# An antibody Fv against a peptidylprolyl isomerase

The surface that the antibody covered on this peptidylprolyl isomerase was a pocket lined with aromatic and aliphatic side chains, together with the strands and the more polar, partly charged loops around it. All structures and outcomes described here were predicted by computation, and none was measured in an experiment.

Target sequence: MGVTKKTLSPGSGAQPKPGDTVTIEYTGYLKDPSKPDGKGQKFDSSVGRGDFVVKIGVGQVIKGWDEGVTQMKVGEKATLDISSDYAYGSKGFTGHIPPNADLIFDVQLKNVK

Starting heavy and light variable domains: VH: QVQLQESGPGLVKPSETLSLTCTVSGFSMDGLNIHWVRQAPGKGLEWLGVISVEGTTSYNTPFTSRLTISVDTSKNQFSLKLSSVTAADTAVYYCARMTFMFFDHWGQGTLVTVSS VL: EIVLTQSPDFQSVTPKEKVTITCRASQSVGLNLHWYQQKPDQSPKLLIKHADNLESGIPSRFSGSGSGTDFTLTINSLEAEDAATYYCQQADGEPVTFGQGTKLEIK

This is the structural model for those sequences.
Amino acid sequence: MGVTKKTLSPGSGAQPKPGDTVTIEYTGYLKDPSKPDGKGQKFDSSVGRGDFVVKIGVGQVIKGWDEGVTQMKVGEKATLDISSDYAYGSKGFTGHIPPNADLIFDVQLKNVK
Amino acid sequence: QVQLQESGPGLVKPSETLSLTCTVSGFSMDGLNIHWVRQAPGKGLEWLGVISVEGTTSYNTPFTSRLTISVDTSKNQFSLKLSSVTAADTAVYYCARMTFMFFDHWGQGTLVTVSS
Amino acid sequence: EIVLTQSPDFQSVTPKEKVTITCRASQSVGLNLHWYQQKPDQSPKLLIKHADNLESGIPSRFSGSGSGTDFTLTINSLEAEDAATYYCQQADGEPVTFGQGTKLEIK
């Protein structure tokens, strides 16, 4: 499985390379195929708290982000459909993610440097 | 912007229950998790536990028999109760929000003193 | 439990000197090691996330490095306002743990 990116709105700027610092607006959902677009319960969001800034492609975030966000261009909005082995696996993340959860993220890549 | 505010009584008698509230303002509770961290005077930071807005909890092992963390979404409040307190429970208590394994927001903390 | 051990526990330093603080994890946390500054009577303040990613609004004299089990916080050209206690933190494994703290004082 892994990660599948679906572009919602195209970008035109730079594409991040591993090691670049990205600025991301995101909302994460537990994947629930019975829901519209597979978006189950929201478990986290940067909306209203300031954008998330991180190095990409180097293991500072889940593997689905490392592989999905490096396919994006600045300005792009996309959905990342991420299998659990590219997310938090069987360990999960207490208080956020149950074990073996597949995830859906809405992401917008706002900046690369 | 997120604001976290701890409140509760500053003095608690030994053997009683310490009870604190963390009030959230400035954004939606949706997807929020709140951790409780304490710091005894002159000492380091000690993680107590976490709760999600859905009520899923995890407690640090030494506290599992005495600690209850809860949420009331209608009041934008998270609560901590620590039973059977002793002087060793005297500390500043913080609520904090975690994202991507780091704490990005902290309350100002509230000192609780356990004394006769 | 992942134990984080900081070194030194305490350091008295002169302004404009370079300061290095280390944090060693008892097992690998990958890049999931974070640094906080705490001044007296204040809440902890995030400095560096994921080993080397400087938080927005933090002066560039702060930097971080490391991976796995060995991590370093560096302050280049220390300023008087940097007198504080510094903590490393991980949540890669449960429970969430902090280092014991490193107190910096200015001579």

Residues are numbered sequentially along each chain, not by an antibody scheme, and those marked heavy or light belong to the binder. In the starting model, the third heavy loop placed heavy Phe100 in the pocket, against target Tyr26, Phe52, Val61 and Trp65. The first heavy loop met target Lys42, Arg49 and His96, while the second light loop met target Lys55 and Gln60. Each step made one or two swaps in the running best and was judged against it.

1. Heavy V50L + light D92E left predicted affinity about where it was. Heavy Val50 had only grazed target Thr94, whereas the longer leucine rested on target Gly95, as did heavy Thr56. Light residue 92 stayed at the fringe of target Lys91 with either acid, and light Glu94 lost its hydrogen bond to target Thr94. The added packing may have offset that loss, and the starting design remained the running best.

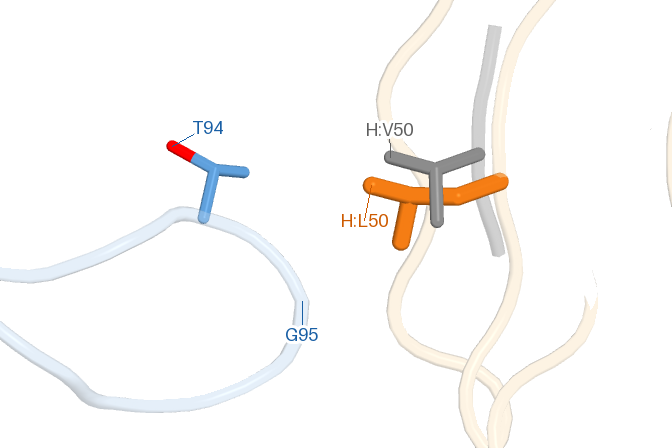
Heavy V50L is shown beside target Thr94 and Gly95, with the old side chain in gray, the new one in orange and the target residues in blue. Only one of the repeated predictions is pictured each time, with dashes for its possible hydrogen bonds; the text counts only contacts that most of the models share.

2. With heavy F27E + N33Y, the modelled interface deteriorated. Heavy Phe27 had lain against target Arg49, and heavy Asn33 had both touched and hydrogen-bonded to target His96. The variant could not be placed reliably on the target, so its contacts were unknown. Removing a ring beside the arginine or crowding the histidine with a tyrosine could each have been costly, and neither swap was kept.

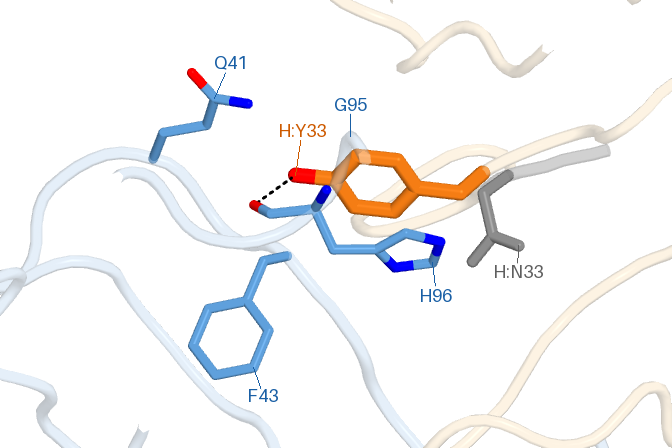
Heavy N33Y is shown with target Gln41, Phe43, Gly95 and His96.

3. Heavy M101K made predicted affinity fall. The methionine had packed against target Tyr88, a pairing that suits a flexible, nonpolar side chain. The lysine variant gave no dependable model of the complex. A plausible reason was the cost of drawing a charged amine out of water and into the hydrophobic edge of the pocket, and methionine stayed.

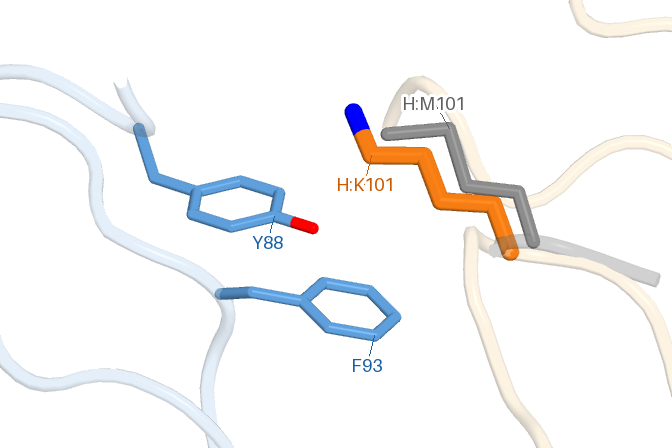
Heavy M101K is shown with target Tyr88 and Phe93.

4. After light N53F, predicted affinity rose sharply. The asparagine had merely brushed target Val53, Val54, Lys55 and Gln60, while the phenylalanine settled against target Thr21, Val53, Val54 and Lys55. These strand residues offered nonpolar surface, which a broad ring probably covered better than a short amide. Heavy Phe100 lost its contact with target Val61, but the variant still became the running best.

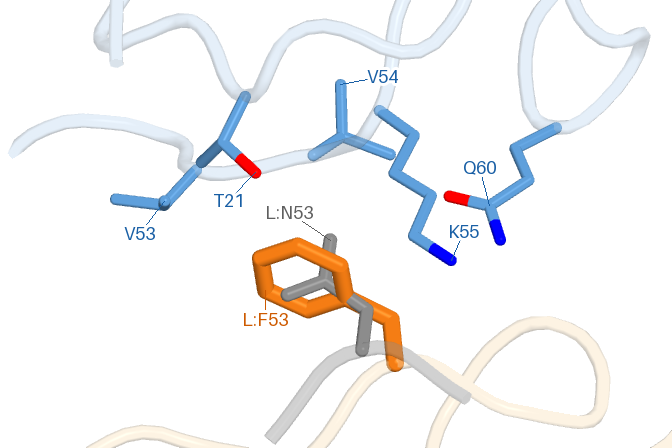
Light N53F is shown with target Thr21, Val53, Val54, Lys55 and Gln60.

5. Heavy S52D + light D92P caused the modelled interface to deteriorate. Heavy Ser52 had sat against target Gly95, which the aspartate hardly reached. Light Asp92 had made a backbone hydrogen bond to target Lys91, and the proline had only a glancing contact with target Phe93. Proline restricts the backbone and lacks an amide hydrogen, which may have mattered, although the two swaps were not separated here. Heavy Phe100 regained target Val61, yet the pair was dropped.

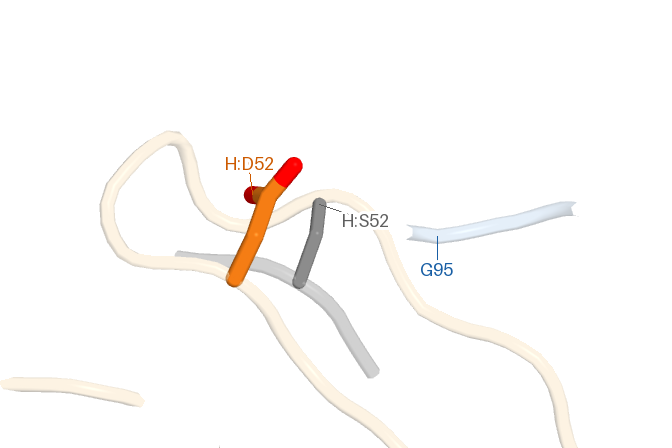
Heavy S52D is shown next to target Gly95.

6. The modelled interface improved with heavy N33D + F100W. At heavy 33, aspartate kept the same hydrogen bond and packing with target His96. Heavy Trp100 retained the phenylalanine's contacts with target Tyr26, Phe52 and Trp65, extended to Val61 and Ile62, and hydrogen-bonded to Tyr26. An indole is larger than a phenyl ring and carries a donor, so it seemed well matched to a nonpolar pocket containing a hydroxyl, though this step alone could not assign the credit. Heavy Val2 lost touch with target Arg49, and both swaps were carried forward.

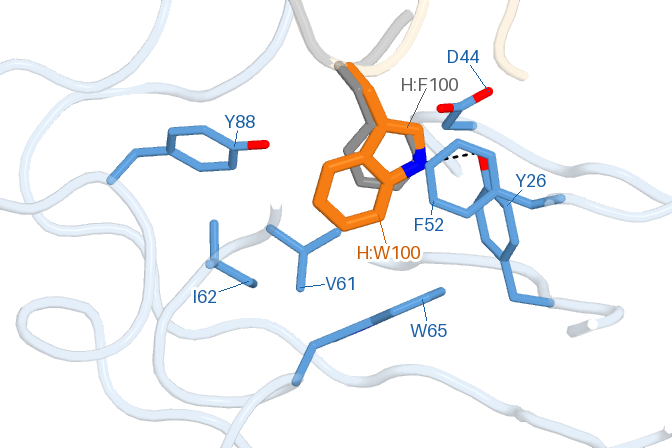
Heavy F100W is shown among target Tyr26, Asp44, Phe52, Val61, Ile62, Trp65 and Tyr88.

7. Heavy W100F, a return to phenylalanine, brought a steep fall in predicted affinity. Without the tryptophan's broad packing and its hydrogen bond to target Tyr26, the antibody's position on the target became uncertain. Because heavy Asp33 was still present, this step isolated the value of the tryptophan and suggested that the aspartate had not driven the previous gain. The running best kept heavy Trp100.

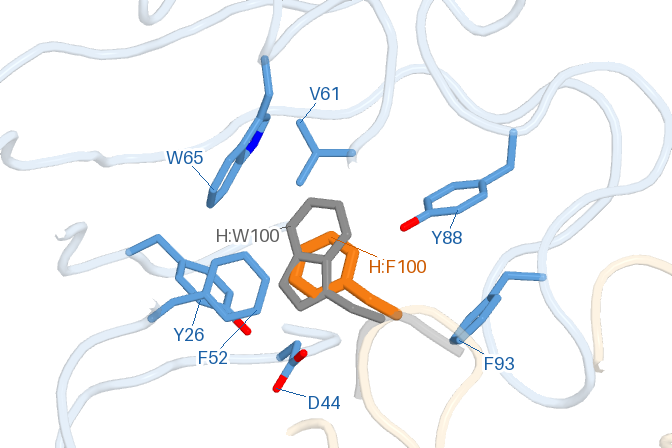
Heavy W100F is shown among target Tyr26, Asp44, Phe52, Val61, Trp65, Tyr88 and Phe93.

8. Under heavy D30Q, the modelled interface deteriorated badly. The aspartate had packed against target Lys42 and formed a salt bridge with it. Glutamine preserved the packing and made a hydrogen bond to the same lysine, but carried no charge. A neutral polar partner was apparently a poor substitute for the acid in this setting, and the swap was discarded.

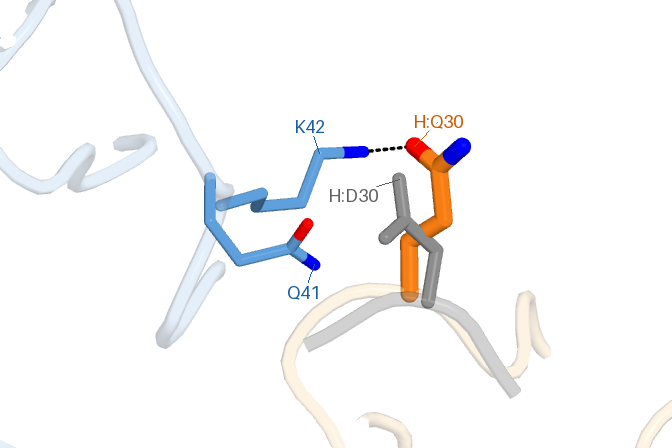
Heavy D30Q is shown with target Gln41 and Lys42.

9. Predicted affinity fell a long way with heavy R97W + light F53H. Heavy Arg97 had formed a salt bridge with target Asp44 while lying against the like-charged target Arg49. Tryptophan kept the packing and removed the repulsion, but gave up the bridge. Light His53 hydrogen-bonded to the backbone of target Val53 and still touched Val53 and Val54, but no longer covered Thr21 or Lys55. Either swap could have done the damage, and a new contact between heavy Phe27 and target Gly48 did not make up for it. Neither was kept.

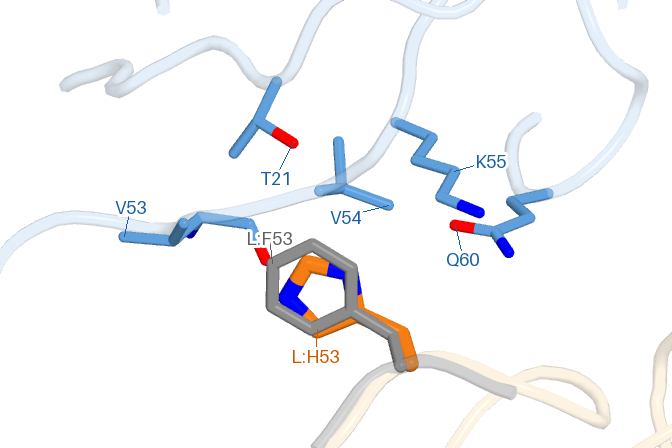
Light F53H is shown with target Thr21, Val53, Val54, Lys55 and Gln60.

10. Light D52L led to a severe deterioration of the modelled interface. The aspartate had made a salt bridge with target Lys55 and a hydrogen bond to target Gln60, neither of which a leucine side chain can supply. No trustworthy arrangement emerged for the variant, so the loss of those bonds was only the likely cause. The acid stayed, directly beside a position where a hydrophobic ring had helped.

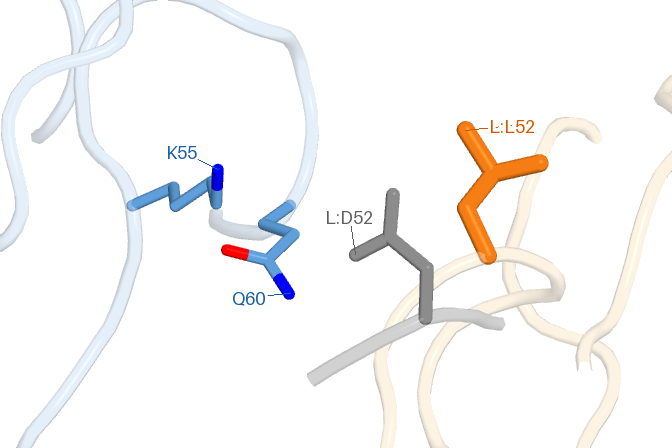
Light D52L is shown with target Lys55 and Gln60.

11. Heavy T57Q + M98I made no appreciable difference to predicted affinity. Heavy residue 57 had no lasting contact with the target in either form, and isoleucine at heavy 98 leaned on target Phe93 as methionine had. Heavy Trp100 also picked up target Phe105. Heavy 98 seemed to accept either nonpolar side chain, and the running best was unchanged.

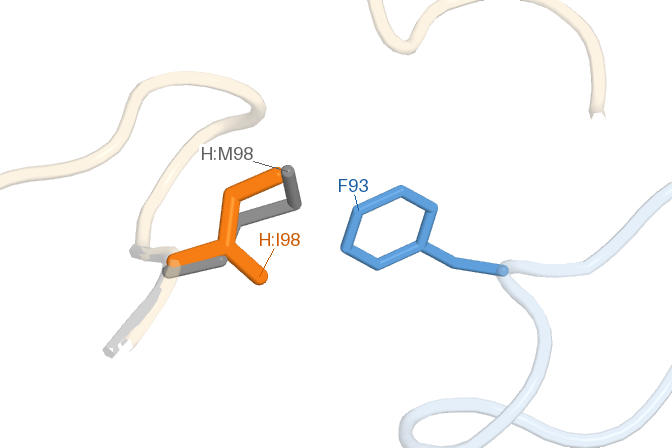
Heavy M98I is shown next to target Phe93.

12. With heavy G31Y + W100V, predicted affinity fell steeply. Heavy Gly31 had skirted target Lys42, Phe43 and Asp44, and heavy Trp100 had occupied the pocket. The new complex was too uncertain for its contacts to be read. Valine was probably too small for the pocket, in line with step 7, but a tyrosine in place of glycine could also have crowded the first heavy loop. Both swaps were set aside.

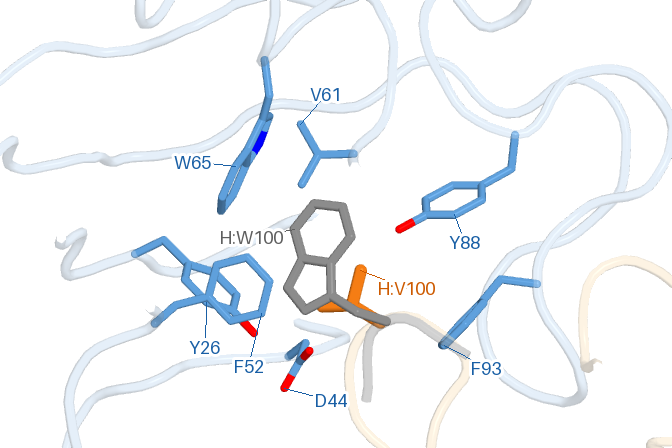
Heavy W100V is shown among target Tyr26, Asp44, Phe52, Val61, Trp65, Tyr88 and Phe93.

13. Heavy D33H + D104L improved the modelled interface greatly. Heavy Asp33 had engaged only target His96. The histidine gave up that hydrogen bond, bonded instead to the backbones of target Phe43 and Gly95, and packed against Phe43 and His96. Heavy Asp104 had formed a salt bridge with target Arg49, whereas the leucine made no steady contact. Nearby, heavy Leu32 met target Arg49, and target His96 gained a hydrogen bond from heavy His35 and packing from heavy Met98. A compact ring able to both pack and hydrogen-bond offered the more visible explanation, but an indirect effect of heavy Leu104 could not be excluded. Both swaps entered the running best.

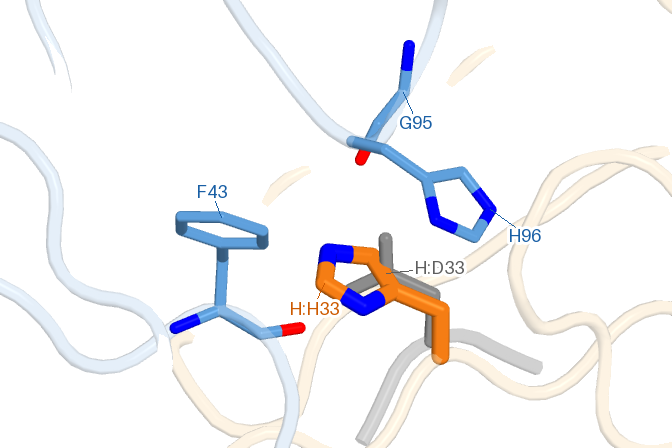
Heavy D33H is shown with target Phe43, Gly95 and His96.

14. Predicted affinity held roughly steady after heavy H35Q + S52D. Glutamine at heavy 35 lost the hydrogen bond to target His96 and scarcely touched it. Heavy residue 52, previously just within reach of target Gly95, now hydrogen-bonded to target Gln41, while heavy Glu54 lost its own bond to that residue and heavy Leu32 left target Arg49. One acid seemed to have stood in for another, and the bond from heavy His35 appeared dispensable. The pair was not adopted.

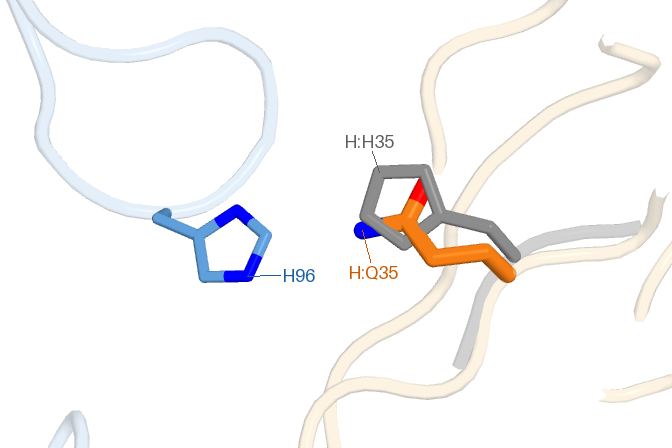
Heavy H35Q is shown next to target His96.

15. Heavy R97D left the modelled interface about as good as before. The arginine had formed a salt bridge with target Asp44 and hydrogen-bonded to the backbone of target Ser45, at the price of sitting near target Arg49. Aspartate paired with Arg49 instead. Heavy Phe27 gained target Gly48, but target Arg49 lost backbone hydrogen bonds with heavy Ser28 and Asp30 and its packing with heavy Leu32. With both charges on offer from the target, the gains and losses plausibly cancelled, and arginine stayed.

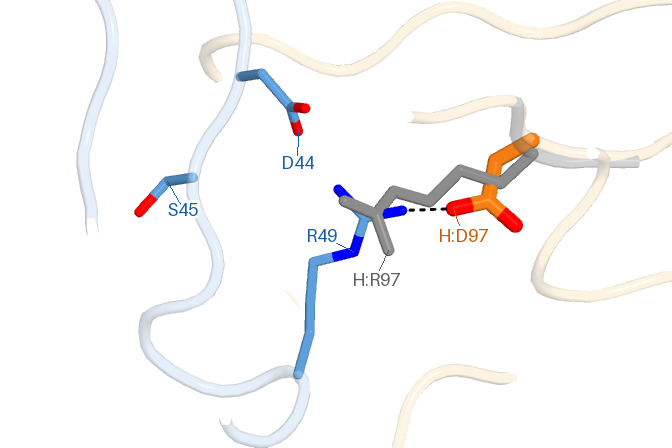
Heavy R97D is shown with target Asp44, Ser45 and Arg49.

The best design overall came from step 13, with a predicted affinity far above that of the start and a confidently modelled interface. It differed from the start by heavy N33H + F100W + D104L and light N53F.

Final heavy and light variable domains: VH: QVQLQESGPGLVKPSETLSLTCTVSGFSMDGLHIHWVRQAPGKGLEWLGVISVEGTTSYNTPFTSRLTISVDTSKNQFSLKLSSVTAADTAVYYCARMTWMFFLHWGQGTLVTVSS VL: EIVLTQSPDFQSVTPKEKVTITCRASQSVGLNLHWYQQKPDQSPKLLIKHADFLESGIPSRFSGSGSGTDFTLTINSLEAEDAATYYCQQADGEPVTFGQGTKLEIK

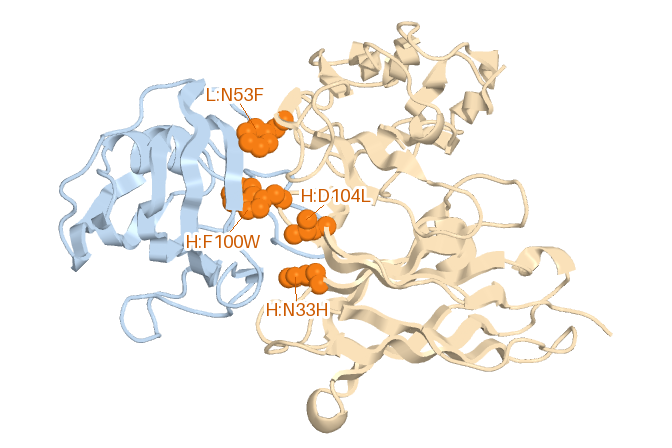
The whole final complex is shown with the target in pale blue, the binder in pale orange and the side chains that differ from the start as orange spheres.

The predictions favored two aromatic anchors: tryptophan at heavy 100, filling the pocket and bonding to target Tyr26, and phenylalanine at light 53, covering the strand surface around target Val53 and Val54. They also favored histidine at heavy 33, against target Phe43 and His96, though it was tested only together with leucine at heavy 104. Aspartate was preferred at light 52, facing target Lys55, and at heavy 30, facing target Lys42, even though the final model showed packing there without the earlier salt bridge. Nonpolar side chains suited heavy 98 and 101, beside target Phe93 and Tyr88, and heavy 97 tolerated either arginine or aspartate. The predictions argued against shrinking heavy 100, putting lysine at heavy 101, or neutralizing the acid at heavy 30 or light 52.